A nanobody against a GSKIP domain-containing protein

The target is a GSKIP domain-containing protein from the fungal family Hymenochaetaceae, and its sequence here may represent a single domain.

Target: MPSTSASPSSGSSSFFRTELEHALSEQLFGIAGYSMQSSATAHDASAAVTLLERVQIIITLTIRGYQVTGGPVPANENPEFEDLEALLQHYSPMYNTKRTELLVAKLSAESVSDSSW

Starting nanobody: QVQLQESGGGLVQPGGSLRLSCAASGLTDSIKIMGWFRQAPGKEREFVAMIVLGSGFTDYADSVKGRFTISRDNGKNTVYLQMDSLKPEDTAVYYCAAKFTRKMMFRQADRYDSWGQGTQVTVSS

Modelled complex:
């Protein structure tokens, strides 16, 4: 079986884009939406993210982590985060509320009869 | 639950080559990133190279870029560090490490979850 791990990339320009898009897709419950920017390189990727607060920020992912790099945020230094969840918790009180609501709803769903067959 | 075992260290002359191996066993599906670190006597453990197992993305310390190559086998159970053009400054114990998340900060040793016992590399004439 001459199987090939024929994917030749060892650090393709798509790594940060793929990782950022995957992370954002997991957070749809807690954001209004996102749009990937076309400026991805081997070293970074960015997306415009609309928060539940109806504010749009730019999130950039690099080897150093997730960082807000644009939008109506303080002019102060914006910290780098290990994961997208930590970034959203820092900037979006409504994200935190929605996360809590989903945890409560999940626990409450066990009291709902699943009388459908 | 992941065990890592390094091999391939030894004594080599300057300009020579070695290939280190790190075999992973146990719950290997939990491993997202593999890294190599090294520690010379009296120094802190320092980052050498890493690979993200899913994508194949790699990163290297500036001091080894162009001389060392990290790679993996098809099964994700073994990673390698090919070390070429070795210098006396590369003398160290080399450690393999595994990270169970794809969270960033790949170069920081305290972000790695499991470690091998280390293998000695000595570059000396």
């Amino acid at each position: 079986m001459p199987s090939t791990s024929a994917s030749p990339s060892s650090g393709s320009s798509s790594f940060f884009r793929t990782e950022l898009e995957h992370a954002l897709s997991e957070q749809l419950f807690g954001i209004a939406g996102y749009s990937m920017q076309s400026s991805a390189t081997a070293h970074d990727a960015s997306a415009a993210v609309t928060l539940l607060e109806r504010v749009q920020i730019i999130i950039t992912l690099t080897i150093r982590g997730y960082q807000v790099t644009g939008g109506p945020v303080p002019a102060n230094e914006n910290p780098e985060f290990e994961d997208l969840e930590a970034l959203l918790q820092h900037y979006s009180p409504m994200y935190n509320t929605k996360r809590t609501e989903l945890l409560v709803a999940k626990l409450s769903a066990e009291s709902v009869s699943d009388s459908s067959w | 639950q992941v065990q890592l075992q390094e091999s391939g260290g030894g004594l080599v002359q300057p300009g020579g080559s070695l290939r280190l191996s790190c075999a992973a066993s146990g719950l290997t599906d939990s491993i997202k990133i593999m890294g190599w670190f090294r520690q010379a006597p009296g120094k802190e453990r320092e980052f050498v190279a890493m690979i993200v197992l899913g994508s194949g993305f790699t990163d290297y310390a500036d001091s080894v870029k162009g001389r060392f190559t990290i790679s993996r086998d098809n099964g994700k159970n073994t990673v390698y560090l090919q070390m070429d053009s070795l210098k006396p400054e590369d003398t160290a114990v080399y450690y393999c490490a595994a990270k169970f998340t794809r969270k960033m900060m790949f170069r920081q040793a305290d972000r790695y979850d499991s470690w091998g016992q280390g293998t000695q590399v000595t570059v000396s004439s």

The starting design sits on the target through two loops. In CDR2, V52 rests on the target's helical F15, while F57 lies against target G11, F15, F16 and I63. In CDR3, F106 also meets target F15 and I63. Binder M104 fits among target E19, L61, G65 and Y66, and its backbone hydrogen-bonds to that of target E82, which binder K103 and M105 also touch. Salt bridges join binder R102, K103 and R111 to target E19, D83 and E82, respectively.

All structures and outcomes here are computed predictions, and no binding has been measured. Residues are numbered sequentially along each chain, without an antibody scheme. Each design is made from the best so far, called the template, and compared with it.

Design 1. In this binder, K to Y at position 32 with F to Y at position 57 is predicted to boost binding. K32, in CDR1, has no stable partner, whereas Y32 hydrogen-bonds to target E19. Y57 keeps a ring against target F15 and F16, though it loses G11 and I63. The new hydrogen bond is a plausible source of the gain, but the two mutations are not tested apart. This design becomes the template.

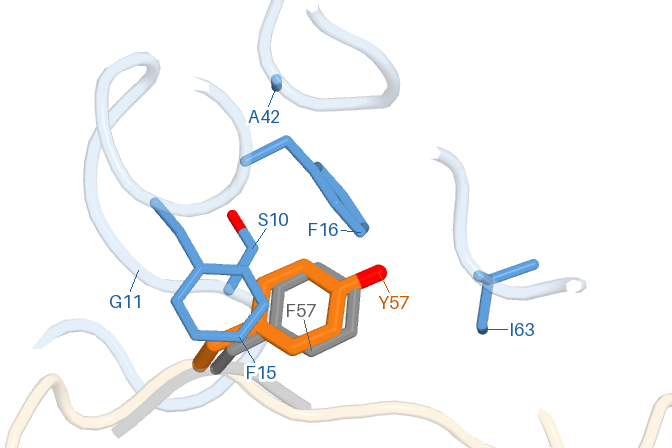
F to Y at position 57 beside target F15, F16 and I63, with the old side chain gray, the new one orange and target residues blue. Each close-up shows one of several predicted models, with close polar atoms joined by dashes; the text counts only contacts that most of the models share.

Design 2. Predicted affinity following Y to T at position 32 and D to H at position 59 turns out lower. In the template, Y32 bonds to target E19, and D59 in CDR2 rests on target I63. The variant cannot be placed reliably on the target. Threonine may be too short to reach E19, although the histidine could also be responsible.

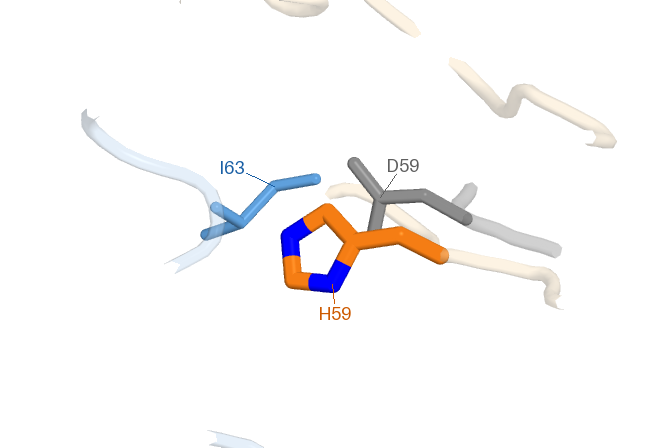
D to H at position 59, next to target I63.

Design 3. The computed effect of Y to E at position 57 with M to F at position 104 is unfavorable for binding. No dependable complex emerges, so only the old contacts offer clues. Glutamate brings a charge to where a ring meets target F15 and F16, and a rigid phenylalanine may fit less easily than methionine beside target L61 and Y66.

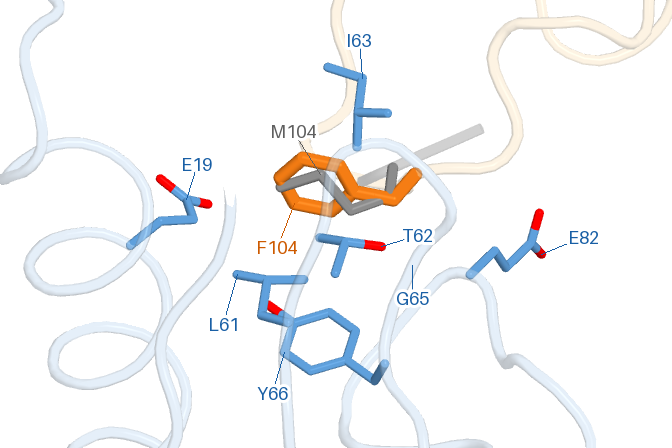
M to F at position 104, among target E19, L61, G65, Y66 and E82.

Design 4. R to Y at position 102 is predicted to render the binder far less potent at binding than the template. The arginine forms a salt bridge with target E19 and leans on H22 of the same helix. Where the tyrosine would lie is uncertain, but it cannot supply the positive charge, which probably accounts for much of the loss.

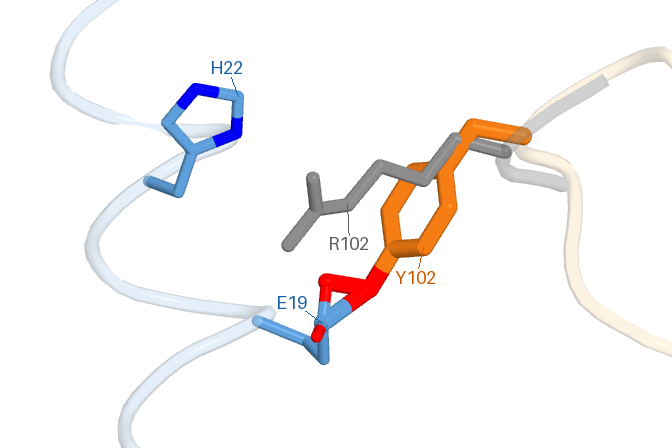
R to Y at position 102, with target E19 and H22.

Design 5. With Y to D at position 57 and D to N at position 59, modelled affinity comes out far behind the template's. The original residues cover target F15, F16 and I63, and the variant has no well-defined binding mode. A short, charged aspartate seems a poor partner for two phenyl rings, though the asparagine's share is unknown.

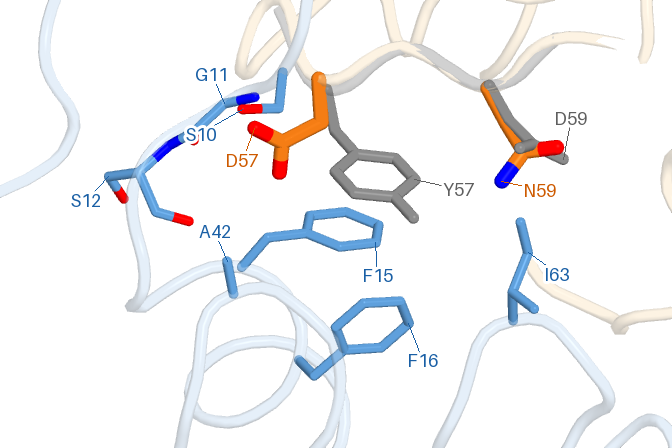
Y to D at position 57 and D to N at position 59, overlaid on the template's pose near target F15, F16 and I63.

Design 6. In this binder, S to E at position 55 does not appreciably alter predicted binding. Both side chains touch target F15 from CDR2. The glutamate also comes near the like charge of target E19, apparently at little net cost. The template keeps its serine.

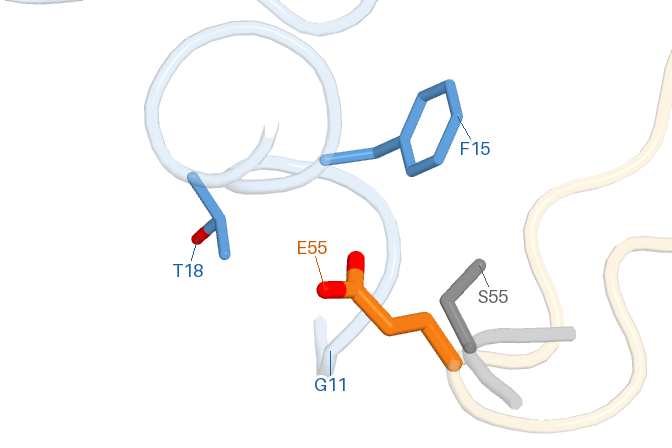
S to E at position 55, near target G11, F15 and T18.

Design 7. Computed affinity following Y to D at position 32 and R to A at position 102 turns out much lower. The side chains that give target E19 a hydrogen bond and a salt bridge are removed together, and aspartate may add repulsion. This is an inference from the template, since the variant's placement is unresolved.

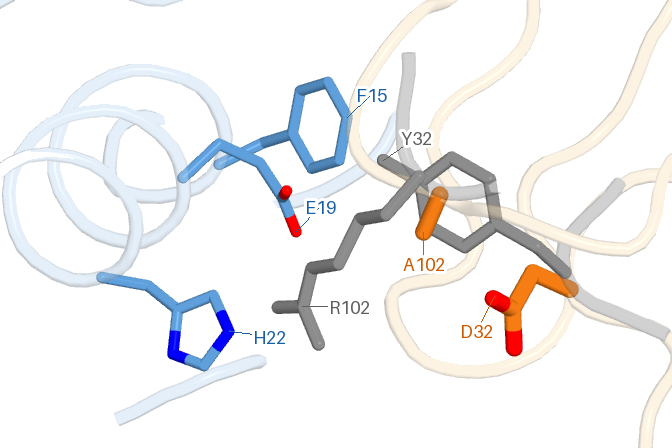
Y to D at position 32 and R to A at position 102, overlaid on the template's pose with target F15, E19 and H22.

Design 8. The predicted effect of M to Y at position 104 is unfavorable for binding. Tyrosine keeps the backbone bond to target E82 and the contacts with E19, L61 and Y66. It gains target F15 and a hydrogen bond to E19, but gives up packing against G65 and E82. The fit of a flexible methionine may be worth more here than an added polar bond.

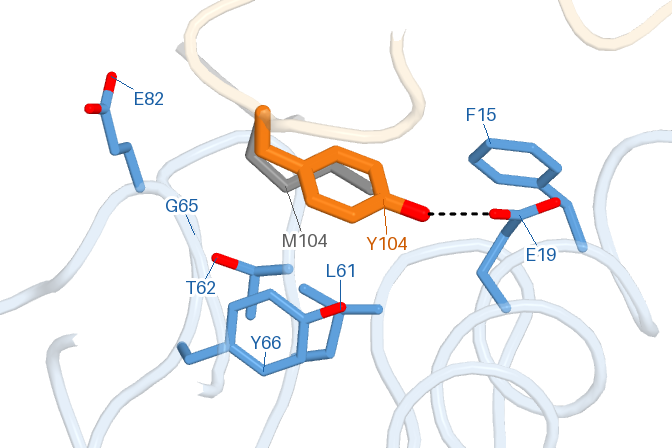
M to Y at position 104, among target F15, E19, L61, G65, Y66 and E82.

Design 9. S to N at position 55 with D to Y at position 59 is expected to make the binder less potent at binding than the template. The original side chains touch target F15 and I63, respectively. Larger ones might crowd this surface, but without a trustworthy model of the complex the cause remains open.

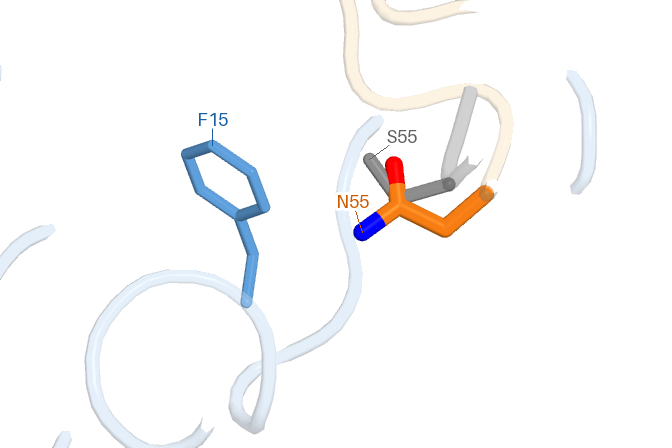
S to N at position 55, beside target F15.

Design 10. With M to G at position 104 and M to P at position 105, predicted affinity comes out far behind. The variant finds no convincing position on the target. Glycine removes the side chain that lies against target L61, G65 and Y66, while proline may distort the neighboring backbone that bonds to target E82.

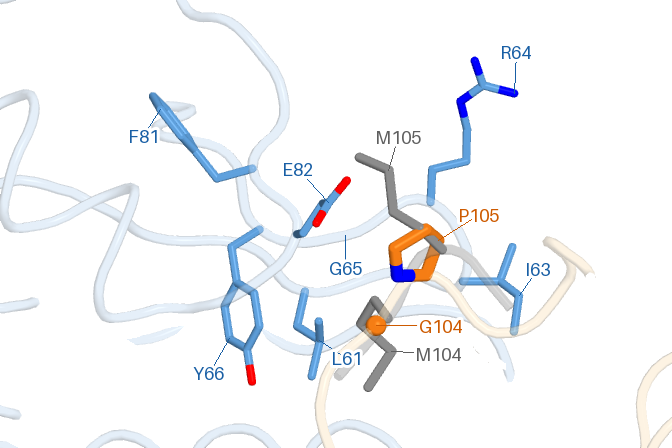
M to G at position 104 and M to P at position 105, with target L61, G65, Y66, F81 and E82.

Design 11. In this binder, M to F at position 105 greatly boosts predicted binding. Methionine reaches only target E82, whereas the ring spreads across the target loop residues R64, E80, F81 and E82. A broad, flat side chain probably suits the surface offered by F81 and the aliphatic stems of its charged neighbors. Binder K103 also gains a salt bridge with target E82. This design becomes the template.

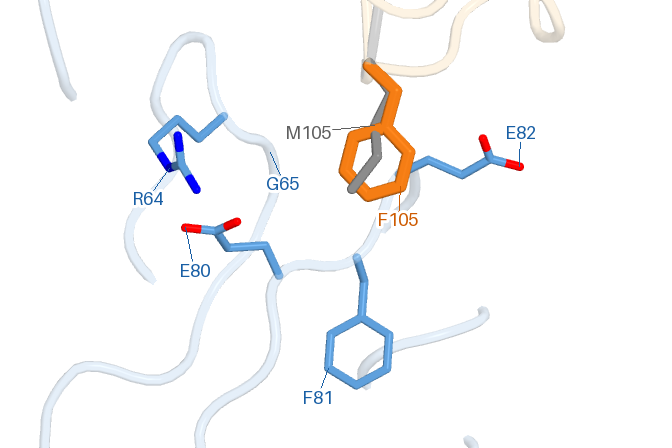
M to F at position 105, with target R64, E80, F81 and E82.

Design 12. Modelled affinity following F to L at position 105 turns out much lower. Leucine retains only target E82, and the bridge from binder K103 to that residue disappears, although binder Y32 gains packing against target E19. Leucine and methionine are both nonpolar, so the ring's shape appears to matter beyond hydrophobicity alone.

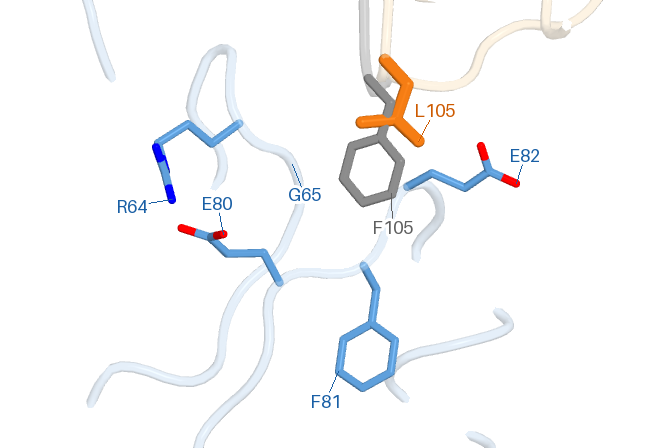
F to L at position 105, with target R64, E80, F81 and E82.

Design 13. The computed effect of Y to V at position 57 with M to Y at position 104 is strongly unfavorable for binding. In this template Y57 covers target F15, F16 and I63, a span valine is unlikely to match. The variant's own contacts cannot be assigned, but the mutation at 104 already carries a predicted cost alone in design 8.

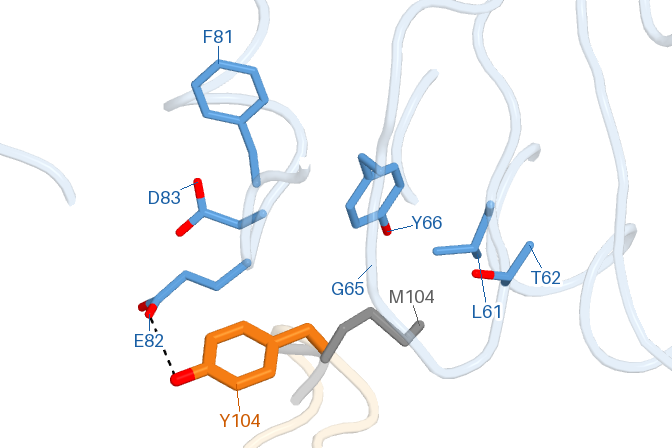
M to Y at position 104, near target L61, G65, Y66, F81 and E82.

Design 14. F to E at position 105 is predicted to leave the binder far less potent at binding. Glutamate touches only target E82, and the nanobody shifts. Binder K103 and M104 both stop packing against E82, and K103 loses its salt bridge to it. Repulsion from this acidic target loop probably compounds the loss of the ring.

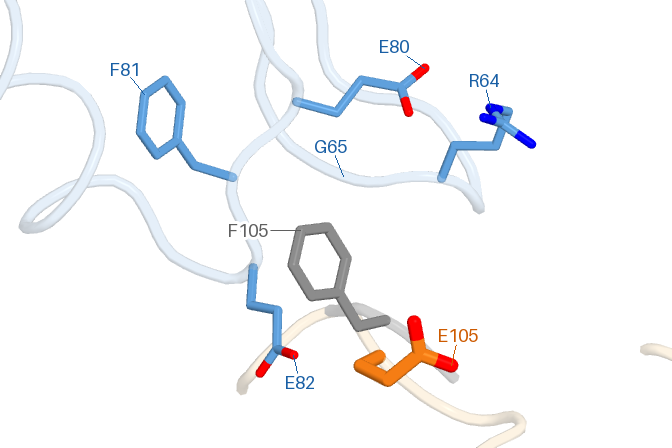
F to E at position 105, with target R64, E80, F81 and E82.

Design 15. With I to A at position 33 and K to R at position 99, predicted affinity comes out ahead of the template's. Position 33, in CDR1, makes no lasting target contact in either form. In CDR3, K99 has none either and R99 only grazes target E82, while binder K103 loses its bridge to E82. The contacts do not explain the gain. Both mutations enter the template.

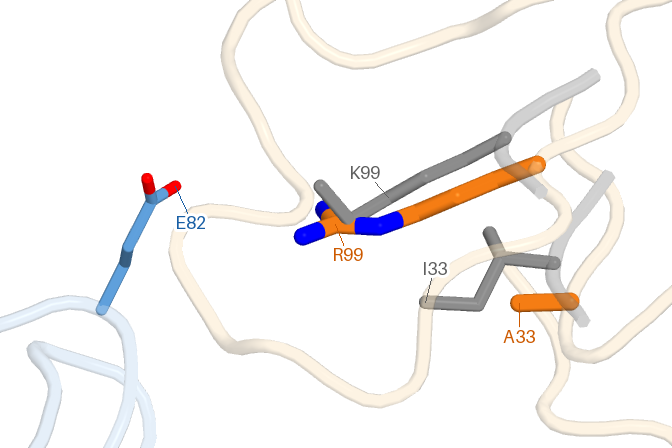
I to A at position 33 and K to R at position 99, with target E82.

Design 16. In this binder, L to I at position 53 leaves predicted binding about the same. Neither isomer engages the target consistently from this CDR2 position, which fits a neutral exchange. The template keeps its leucine.

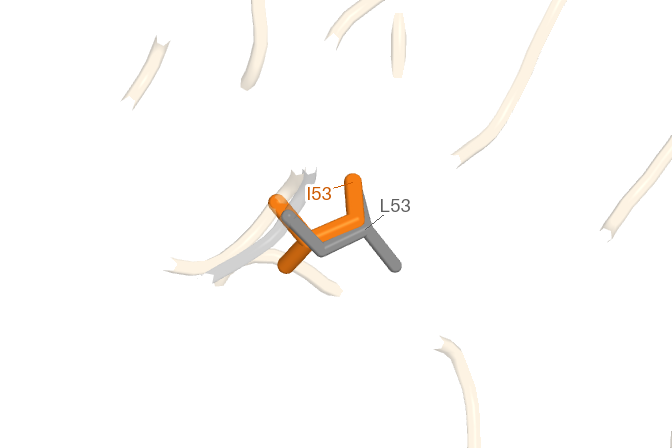
L to I at position 53, with no target residue near enough to draw.

The best overall is design 15, which carries Y32, A33, Y57, R99 and F105. It is predicted to bind far better than the starting nanobody, with moderate confidence in the modelled interface.

Final nanobody: QVQLQESGGGLVQPGGSLRLSCAASGLTDSIYAMGWFRQAPGKEREFVAMIVLGSGYTDYADSVKGRFTISRDNGKNTVYLQMDSLKPEDTAVYYCAARFTRKMFFRQADRYDSWGQGTQVTVSS

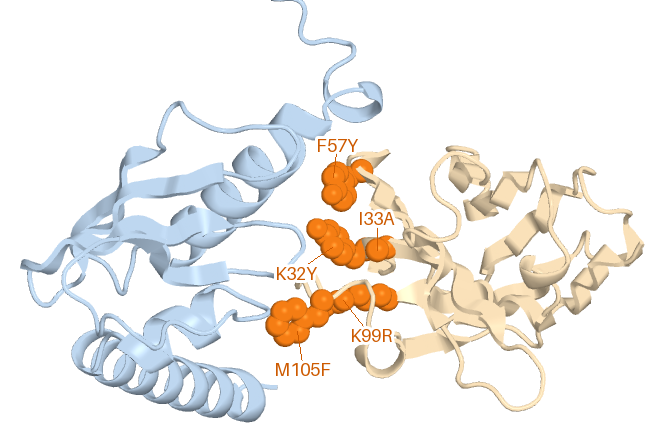
The final complex, with the target pale blue, the binder pale orange and side chains that differ from the start as orange spheres.

The predictions favor a binder that combines aromatic packing with partners for the target's acids. The clearest preference is for phenylalanine at binder position 105, against target R64, F81 and E82. Beside it, a flexible methionine at 104 fits against target L61, G65 and Y66 and bonds through its backbone to E82. Target E19 is served by arginine at 102 and probably by tyrosine at 32, while binder K103 and R111 pair with target D83 and E82. The target's F15, F16 and I63 patch appears to suit an aromatic residue at 57, though that position is never varied alone. A33 and R99 are favored as a pair, for no evident reason.

The predictions argue against replacing R102, putting tyrosine at 104, or using an aliphatic or acidic residue at 105. On the weaker evidence of paired mutations, they also disfavor small or acidic residues at 32 and 57.